Substitutions in a minibinder against a 14-3-3 domain-containing protein

The target, a 14-3-3 domain-containing protein: MKGDYHRYLAEFQHTDDRKKSSNDALEAYKSAQTIASQELPPTHPIRLGLALNFSVFYYEIMSSPDRACHLAKQAFDDAIAELDTLSEESYKDSTLIMQLLRDNLTLWTSDQDENPSGTGEDPQVEDL

The starting binder, 63 residues long: QKKKKKRKKIYKKNAKVYVKLFSQLKKAKKGDDHDEDEIKKVEKKLTKLTKDFIEFQKKIIKQ

Backbone model:
């Protein structure tokens, strides 16, 4: 009984330390995202670059593909909605990162899209 | 395992750098005496961080 208790505590502490370190990074990314949204338009390559970094963090570190996809899609869609804020000075950087966000989203959705039942994959229908 | 632990450290460092630089950017853009030199310096650092990450993700994300 006592040996079980001590082993339980050690395992709990190890798991808690991992989650705490990932949560620290998560809170930092969220704080940066808030400031980027306040200070920069959604087409700015610095704001898009943060979204790219944050979405890959969700996917690779947090093992959260749904949240990674949601963030990447949100950043891409926000930039599409305000394309008139693209500057000629940064246009190439912005569109590169937007394409990378879209490439990741396509890749991550394709890994999940081996589900044949009930799934529509016609993008032209999605545009209606 | 060893690669994933290295990746965690990179992301934690990047997150801290992002929040620090965005906080500096917000400060430089506020107030009566906007510091254009500081804005340019901070944006340059953020641009470098973005470019470095683009190269990093090409190595960790398969197509």
């Amino acid at each position: 009984m006592k040996g079980d208790y001590h082993r339980y505590l050690a395992e709990f502490q190890h798991t808690d330390d991992r989650k705490k370190s990932s949560n620290d990074a998560l809170e930092a990314y969220k704080s940066a995202q808030t400031i980027a949204s306040q200070e920069l338009p959604p087409t700015h390559p610095i704001r898009l670059g943060l979204a790219l970094n944050f979405s890959v963090f969700y996917y690779e570190i947090m093992s959260s593909p749904d949240r990674a996809c949601h963030l990447a899609k949100q950043a891409f869609d926000d930039a599409i909605a305000e394309l008139d804020t693209l500057s000629e000075e940064s246009y190439k950087d912005s569109t590169l990162i937007m394409q990378l966000l879209r490439d990741n989203l396509t890749l991550w959705t394709s890994d999940q899209d081996e589900n044949p039942s009930g799934t529509g994959e016609d993008p032209q229908v999605e545009d209606l | 395992q060893k690669k994933k632990k290295k990746r965690k450290k990179i992301y934690k460092k990047n997150a801290k750098v992002y929040v620090k630089l965005f906080s500096q950017l917000k400060k430089a853009k506020k107030g009566d005496d906007h510091d254009e030199d500081e804005i340019k310096k901070v944006e340059k650092k953020l641009t470098k961080l973005t470019k470095d990450f683009i190269e990093f993700q090409k190595k960790i994300i398969k197509q």

The site is a mostly helical surface. The binder's first helix runs from target Glu60 and Ile61, past Tyr29, to a hydrophobic patch formed by target Ala32, Ile35, Ala36, Leu40, Ile46 and Leu50. Its second helix crosses target Gly49, Leu52, Asn53 and Val56. All structures and binding effects here are computed predictions rather than laboratory measurements.

Each design is built on and compared with the template, the best binder so far. Substitutions always refer to the binder.

The first design is p.Phe22Trp/p.Gln57Tyr. Binder Phe22 sits in the hydrophobic patch, while Gln57 touches target Leu52 and hydrogen-bonds to Asn104. Predicted binding is much weaker. The tryptophan meets the same patch and the tyrosine keeps the hydrogen bond, but the pose shifts. The added bulk may be hard to accommodate, though neither substitution can be blamed individually.

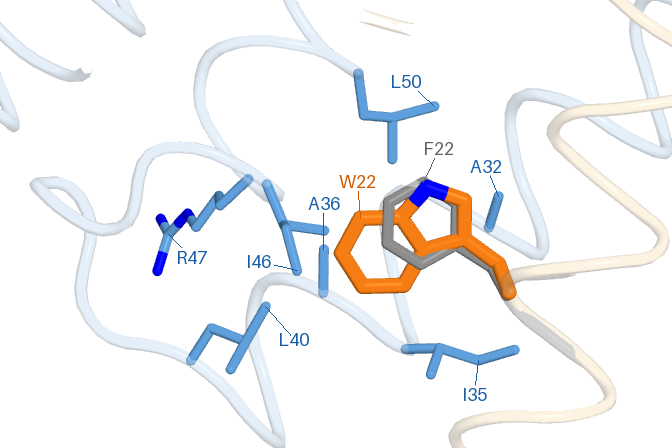
p.Phe22Trp near target Ala32, Ile35 and Leu50, with the old binder laid onto the new pose, the old side chain gray, the new one orange and target residues blue. Each close-up shows one of several predicted models, with close polar atoms joined by dashes; the text goes by what most predictions agree on, which may be fewer bonds.

Next, p.Gln57Asn shortens the side chain that reaches target Leu52 and Asn104 by one carbon. The modelled interaction gets stronger. Asn57 hydrogen-bonds to target Asn53 and rests against Val56, and binder Asn14 gains a hydrogen bond to target Tyr29. The shorter amide probably finds a better-placed partner with less flexibility to give up. This design becomes the template.

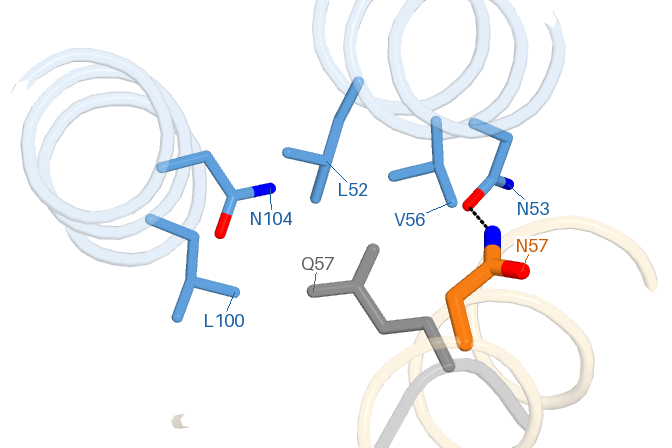
p.Gln57Asn with target Leu52, Asn53, Val56 and Asn104.

In p.Leu46Met/p.Ile60Tyr, both positions lie on the second helix, where the leucine contacts target Ile46 and the isoleucine target Glu60. Predicted binding is greatly reduced. The new residues keep those partners, but the first helix loses some packing against target Ala25, Tyr29 and Glu39. The local contacts do not explain the loss.

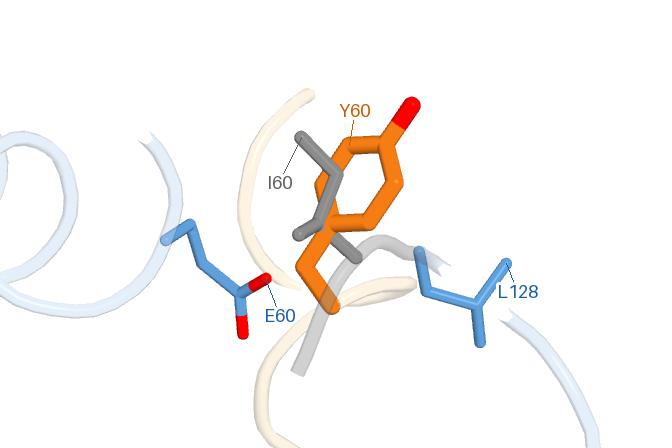
p.Ile60Tyr with target Glu60 and Leu128.

With p.Val19Tyr, an aromatic ring replaces a small first-helix side chain that lies against target Ala28. The modelled interaction gets much weaker. The tyrosine also reaches target Ser31, yet binder Lys4 loses its contacts with target Ile61 and Ser63. A large ring between closely spaced helices may disturb the fit farther along.

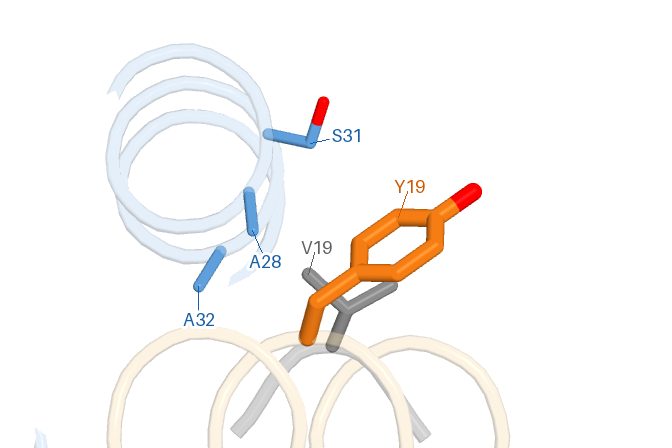
p.Val19Tyr with target Ala28, Ser31 and Ala32.

The design p.Lys12Ser/p.Gln63Ala alters two polar residues. The lysine lies against target Ala25 and forms a salt bridge with Asp24, and the terminal glutamine hydrogen-bonds to target Asn104. Predicted binding is reduced. Ser12 only grazes target Ala25, and Ala63 has no lasting contact. Either shortened side chain could account for the result.

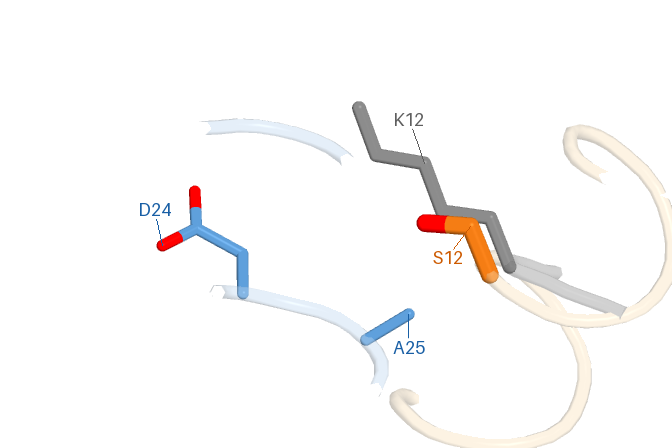
p.Lys12Ser with target Asp24 and Ala25.

p.Phe22Tyr adds a hydroxyl to the ring in the target's hydrophobic patch. Here predicted binding is weaker. The tyrosine keeps most of the packing and hydrogen-bonds to the backbone of target Ile46. Burying a hydroxyl means stripping away its water, and the new bond may not repay that cost in such nonpolar surroundings.

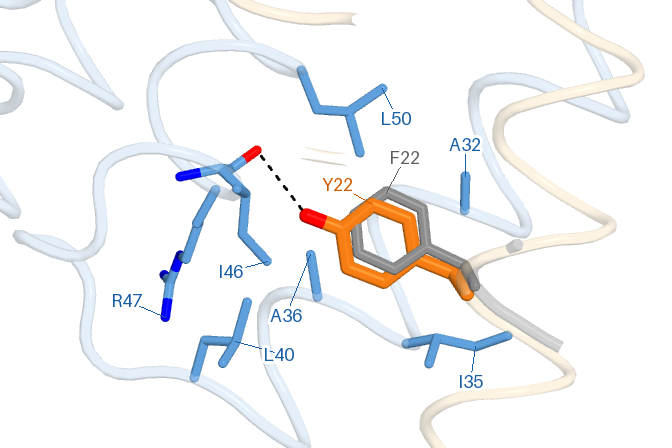
p.Phe22Tyr with target Ala32, Leu40, Ile46 and Leu50.

In p.Lys8Arg/p.Tyr11Ser, the lysine starts out against target Ile61, and the tyrosine against target Tyr29, Phe57 and Ile61. The modelled interaction gets weaker. Arg8 keeps the lysine's contact, while Ser11 makes a backbone hydrogen bond with target Tyr29 but no longer reaches Phe57. Lost hydrophobic packing is a plausible cause, although the arginine's effect is not separated.

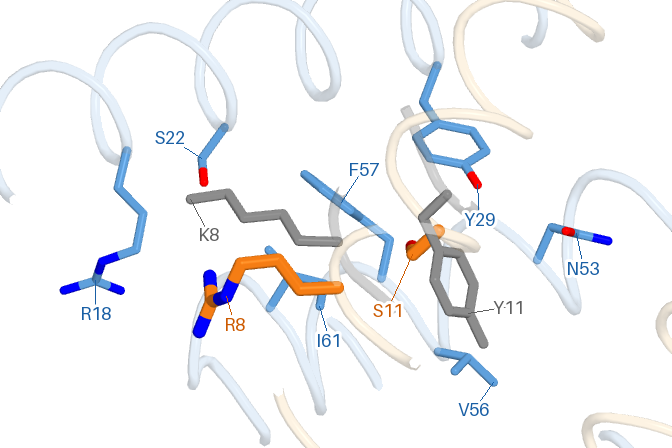
p.Lys8Arg/p.Tyr11Ser with target Arg18, Tyr29, Phe57 and Ile61.

The pair p.Tyr11Val/p.Asn57Leu replaces the same tyrosine along with the asparagine that bonds to target Asn53. Predicted binding falls sharply. Val11 touches target Val56 and Phe57 but not Ile61, and Leu57 meets target Leu52 with no side-chain group able to hydrogen-bond. Shorter reach, the missing bond or both may be responsible.

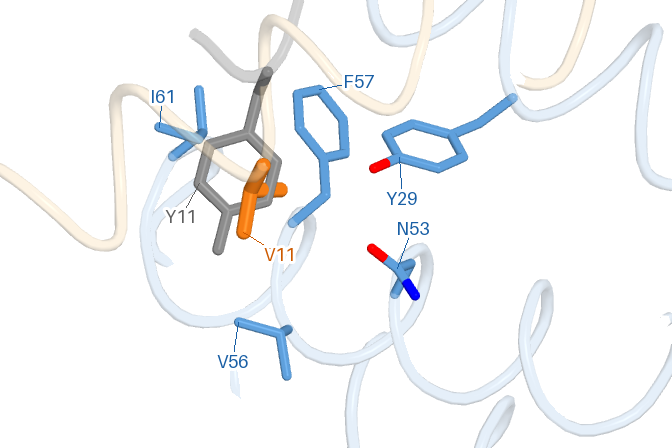
p.Tyr11Val with target Tyr29, Val56, Phe57 and Ile61.

p.Tyr11Leu changes only the ring that lies against target Tyr29, Phe57 and Ile61. Predicted binding is essentially unchanged, and the template stays. Leucine keeps target Phe57 and Ile61 and adds Val56 and Glu60. This suggests that a sufficiently long hydrophobic side chain can stand in for the aromatic ring.

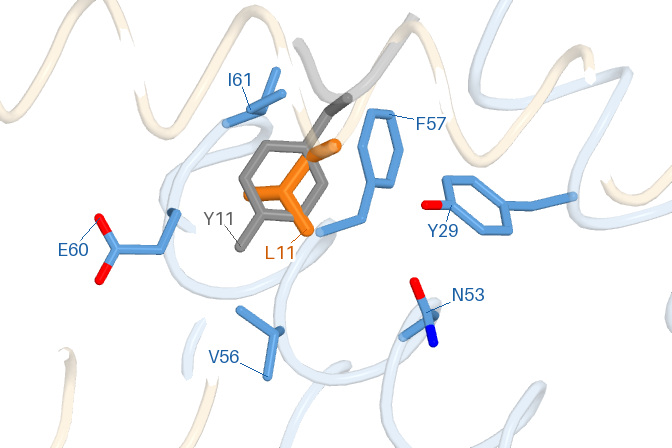
p.Tyr11Leu with target Val56, Phe57, Glu60 and Ile61.

Just beyond the binder's second helix, p.Ile61Lys puts a charge in place of an isoleucine touching target Val56 and Glu60. The modelled interaction becomes far weaker. The lysine hydrogen-bonds to target Asn104 instead, and neighbouring binder Ile60 loses target Glu60. An exposed hydrogen bond is probably poor compensation for the nonpolar cover over target Val56.

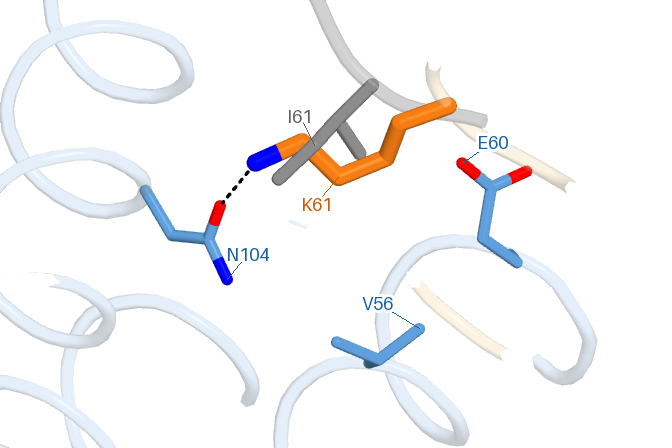
p.Ile61Lys with target Val56, Glu60 and Asn104.

p.Ala15Leu enlarges a first-helix residue whose methyl group sits among target Ala25, Ala28 and Tyr29. Predicted binding is much reduced. The leucine contacts target Tyr29 and Phe57 and leaves both alanines, while binder Tyr11 and Asn14 lose their contacts with target Tyr29. The helices seem to approach too closely here for a larger side chain.

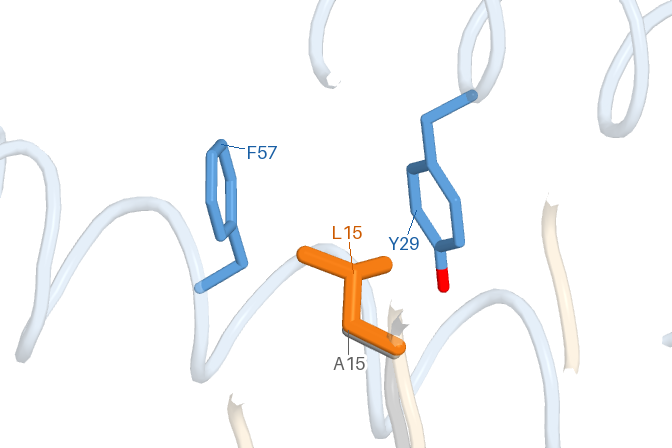
p.Ala15Leu with target Tyr29 and Phe57, the old binder laid onto the new pose.

p.Glu43Gln removes the charge from a second-helix residue that touches target Ile46. The modelled interaction stays about the same, so the substitution is not kept. Glutamine makes the same contact, which suggests that the charge contributes little.

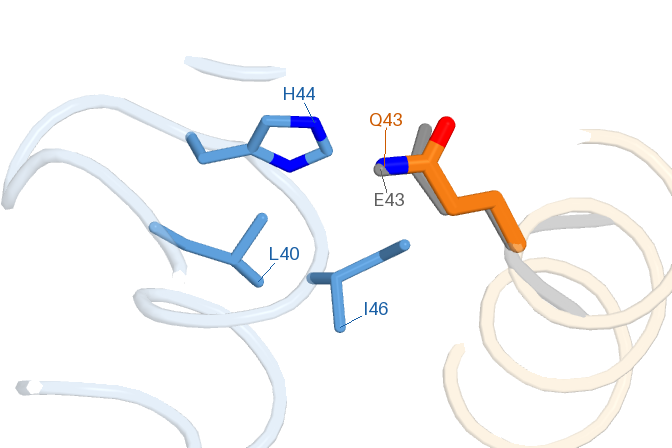
p.Glu43Gln with target Leu40, His44 and Ile46.

The design p.Lys8Ile/p.Lys29Arg changes both ends of the first helix. Binder Lys8 touches target Ile61, and Lys29 lies against target Glu39 and hydrogen-bonds to its backbone. Predicted binding is improved. Ile8 keeps its partner and adds target Arg18, Ser21 and Ser22, while Arg29 retains the backbone bond and gains a salt bridge to target Glu39. Broader packing and better charge pairing could each help, and their shares are unknown. Both join Asn57 in the new template.

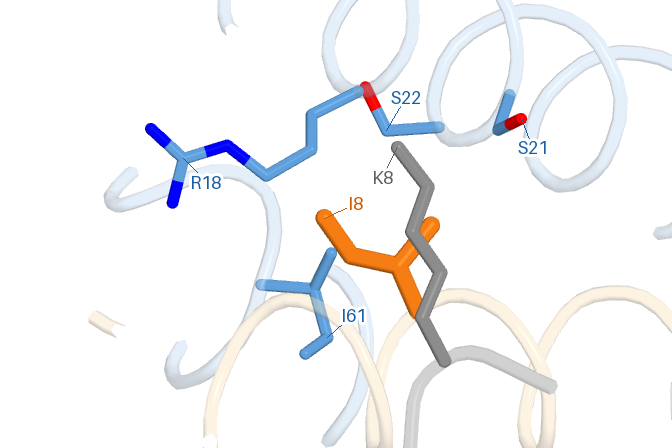
p.Lys8Ile with target Arg18, Ser21, Ser22 and Ile61.

On this template, p.Tyr11Thr replaces the ring still resting on target Tyr29, Phe57 and Ile61. Predicted binding is far weaker. Like valine, threonine touches target Val56 and Phe57 but misses Ile61. Since leucine is tolerated, this single substitution supports a need for hydrophobic bulk. Branching next to the backbone may also suit the helix poorly.

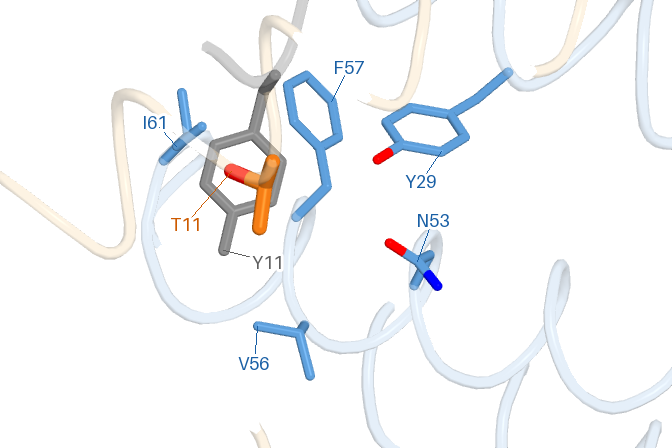
p.Tyr11Thr with target Tyr29, Val56, Phe57 and Ile61.

In p.Lys26Gln/p.Thr50Gln, the lysine lies along target Ile35 and Glu39 and hydrogen-bonds to Gln38, while the threonine sits over target Gly49. The modelled interaction weakens greatly. Gln26 keeps its partners and adds a hydrogen bond to target Glu39. Gln50 moves to target Pro45 and Ile97, and binder Lys51 loses its salt bridge to target Asp93. Crowding over the glycine or the loss of positive charge near target Glu39 could explain this.

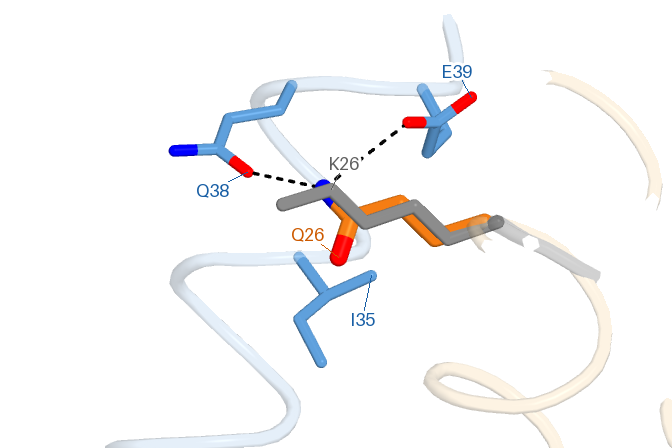
p.Lys26Gln with target Ile35, Gln38 and Glu39.

p.Lys12Gln/p.Lys16Gln neutralizes two first-helix lysines. The former touches target Ser21 and Ala25 and pairs with Asp24, and the latter only brushes target Ala28. Predicted binding is about the same, and the lysines stay. Gln12 gives up the salt bridge but keeps target Ser21 and Ala25. Taken with the earlier serine design, this hints that length matters more than charge at position 12, though both designs carry a second substitution.

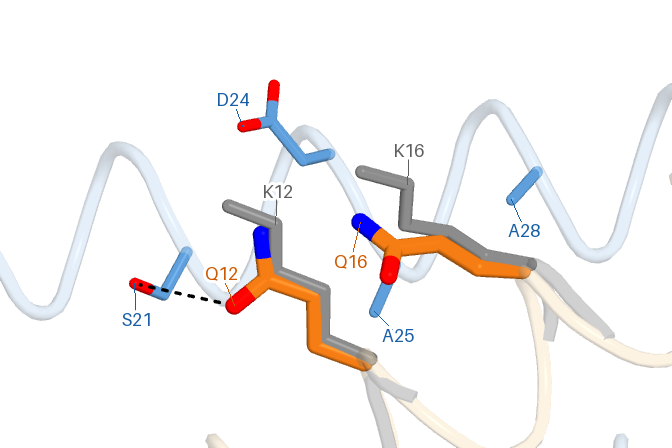
p.Lys12Gln/p.Lys16Gln with target Ser21, Asp24, Ala25 and Ala28.

p.Ala15Gln/p.Leu25His replaces the alanine nestled against target Ala25, Ala28 and Tyr29, and a leucine at the fringe of target Glu39. Predicted binding drops steeply. No reliable pose emerges, so new contacts cannot be described. Crowding at position 15 would agree with the p.Ala15Leu result, but the histidine may contribute.

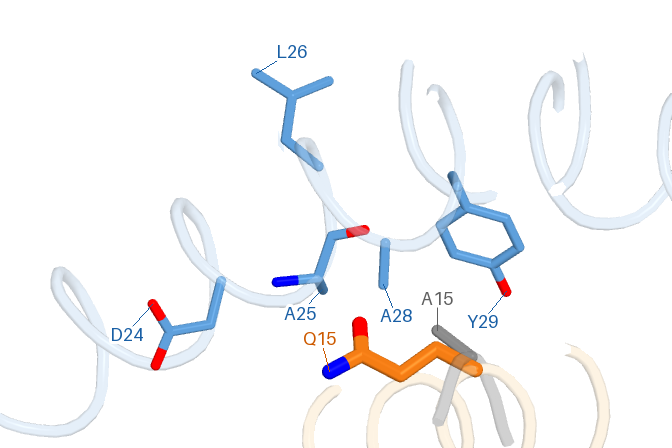
p.Ala15Gln with target Ala25, Ala28 and Tyr29.

p.Phe22Leu puts a smaller nonpolar residue where the ring spans the hydrophobic patch. The modelled interaction is essentially unchanged, and phenylalanine is retained. Leucine touches target Ala32, Ile35 and Ala36 without reaching Leu40, Ile46 or Leu50. Alongside the tyrosine and tryptophan designs, this suggests that the patch accepts partial filling more readily than extra bulk or polarity.

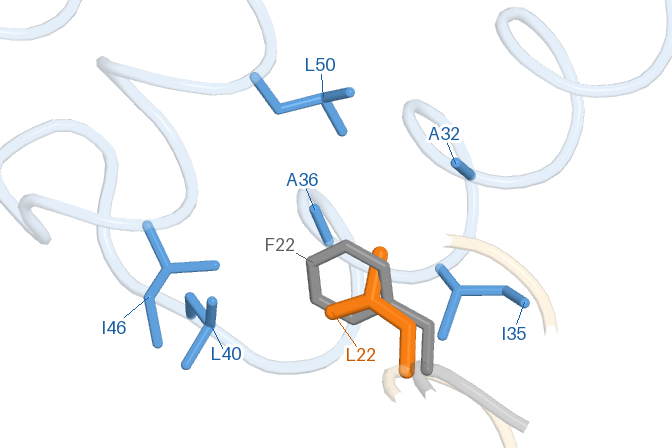
p.Phe22Leu with target Ala32, Ile35, Ala36 and Leu50.

In p.Lys51Phe/p.Phe53Gln, the lysine forms a salt bridge with target Asp93 and the phenylalanine lies against target Asn53. Predicted binding shows no clear change, so the template stands. Phe51 contacts target Asp93 and Ile97, and Gln53 stays against target Asn53. Both positions may be tolerant, or their effects may cancel.

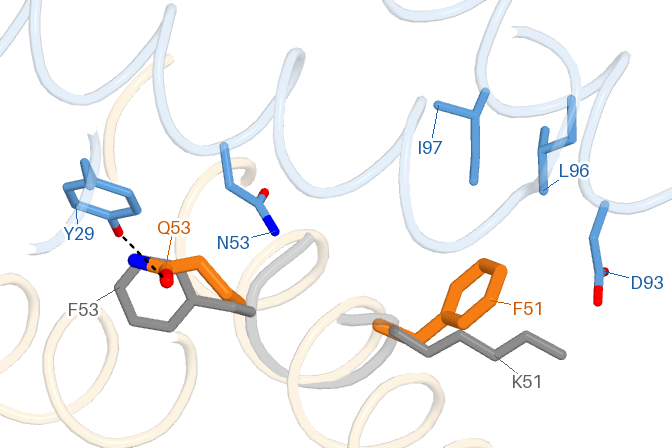
p.Lys51Phe/p.Phe53Gln with target Asn53, Asp93 and Ile97.

The best design overall is p.Lys8Ile/p.Lys29Arg/p.Gln57Asn. Its predicted binding is much stronger than the starting binder's, and its interface is modelled with confidence.

The final sequence: QKKKKKRIKIYKKNAKVYVKLFSQLKKARKGDDHDEDEIKKVEKKLTKLTKDFIEFNKKIIKQ

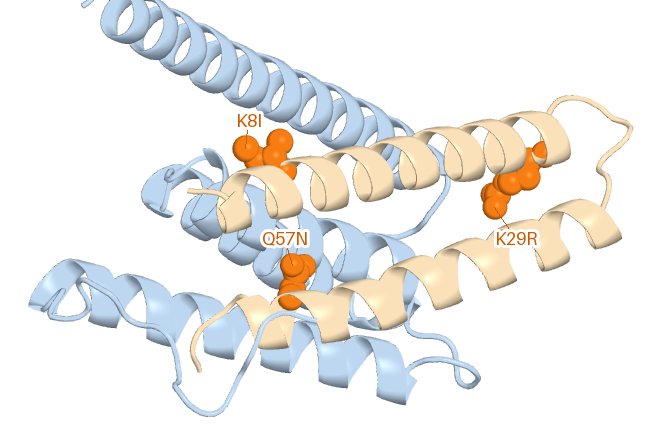
The final complex, with the target pale blue, the binder pale orange and side chains that differ from the start as orange spheres.

Along the binder's first helix, the predictions favor hydrophobic anchors with small residues between them. Position 11 suits tyrosine or leucine against target Phe57 and Ile61, and position 22 suits phenylalanine or leucine in the hydrophobic patch. Alanine at 15 and valine at 19 allow a close approach to target Ala28. Isoleucine at 8 and arginine at 29 are favored as a pair, adding packing near target Ser21 and a salt bridge to target Glu39.

On the second helix and its tail, the predictions favor asparagine at 57, bonded to target Asn53, and isoleucine at 61, over target Val56. The charges at binder positions 12, 16, 43 and 51 appear dispensable in the combinations tried. They argue against short side chains at 11, large ones at 15 or 19, a hydroxyl on the ring at 22 and lysine at 61. More tentatively, since these come only from paired substitutions, they favor keeping binder Lys26, Leu46, Thr50 and Ile60 and avoiding tryptophan at 22.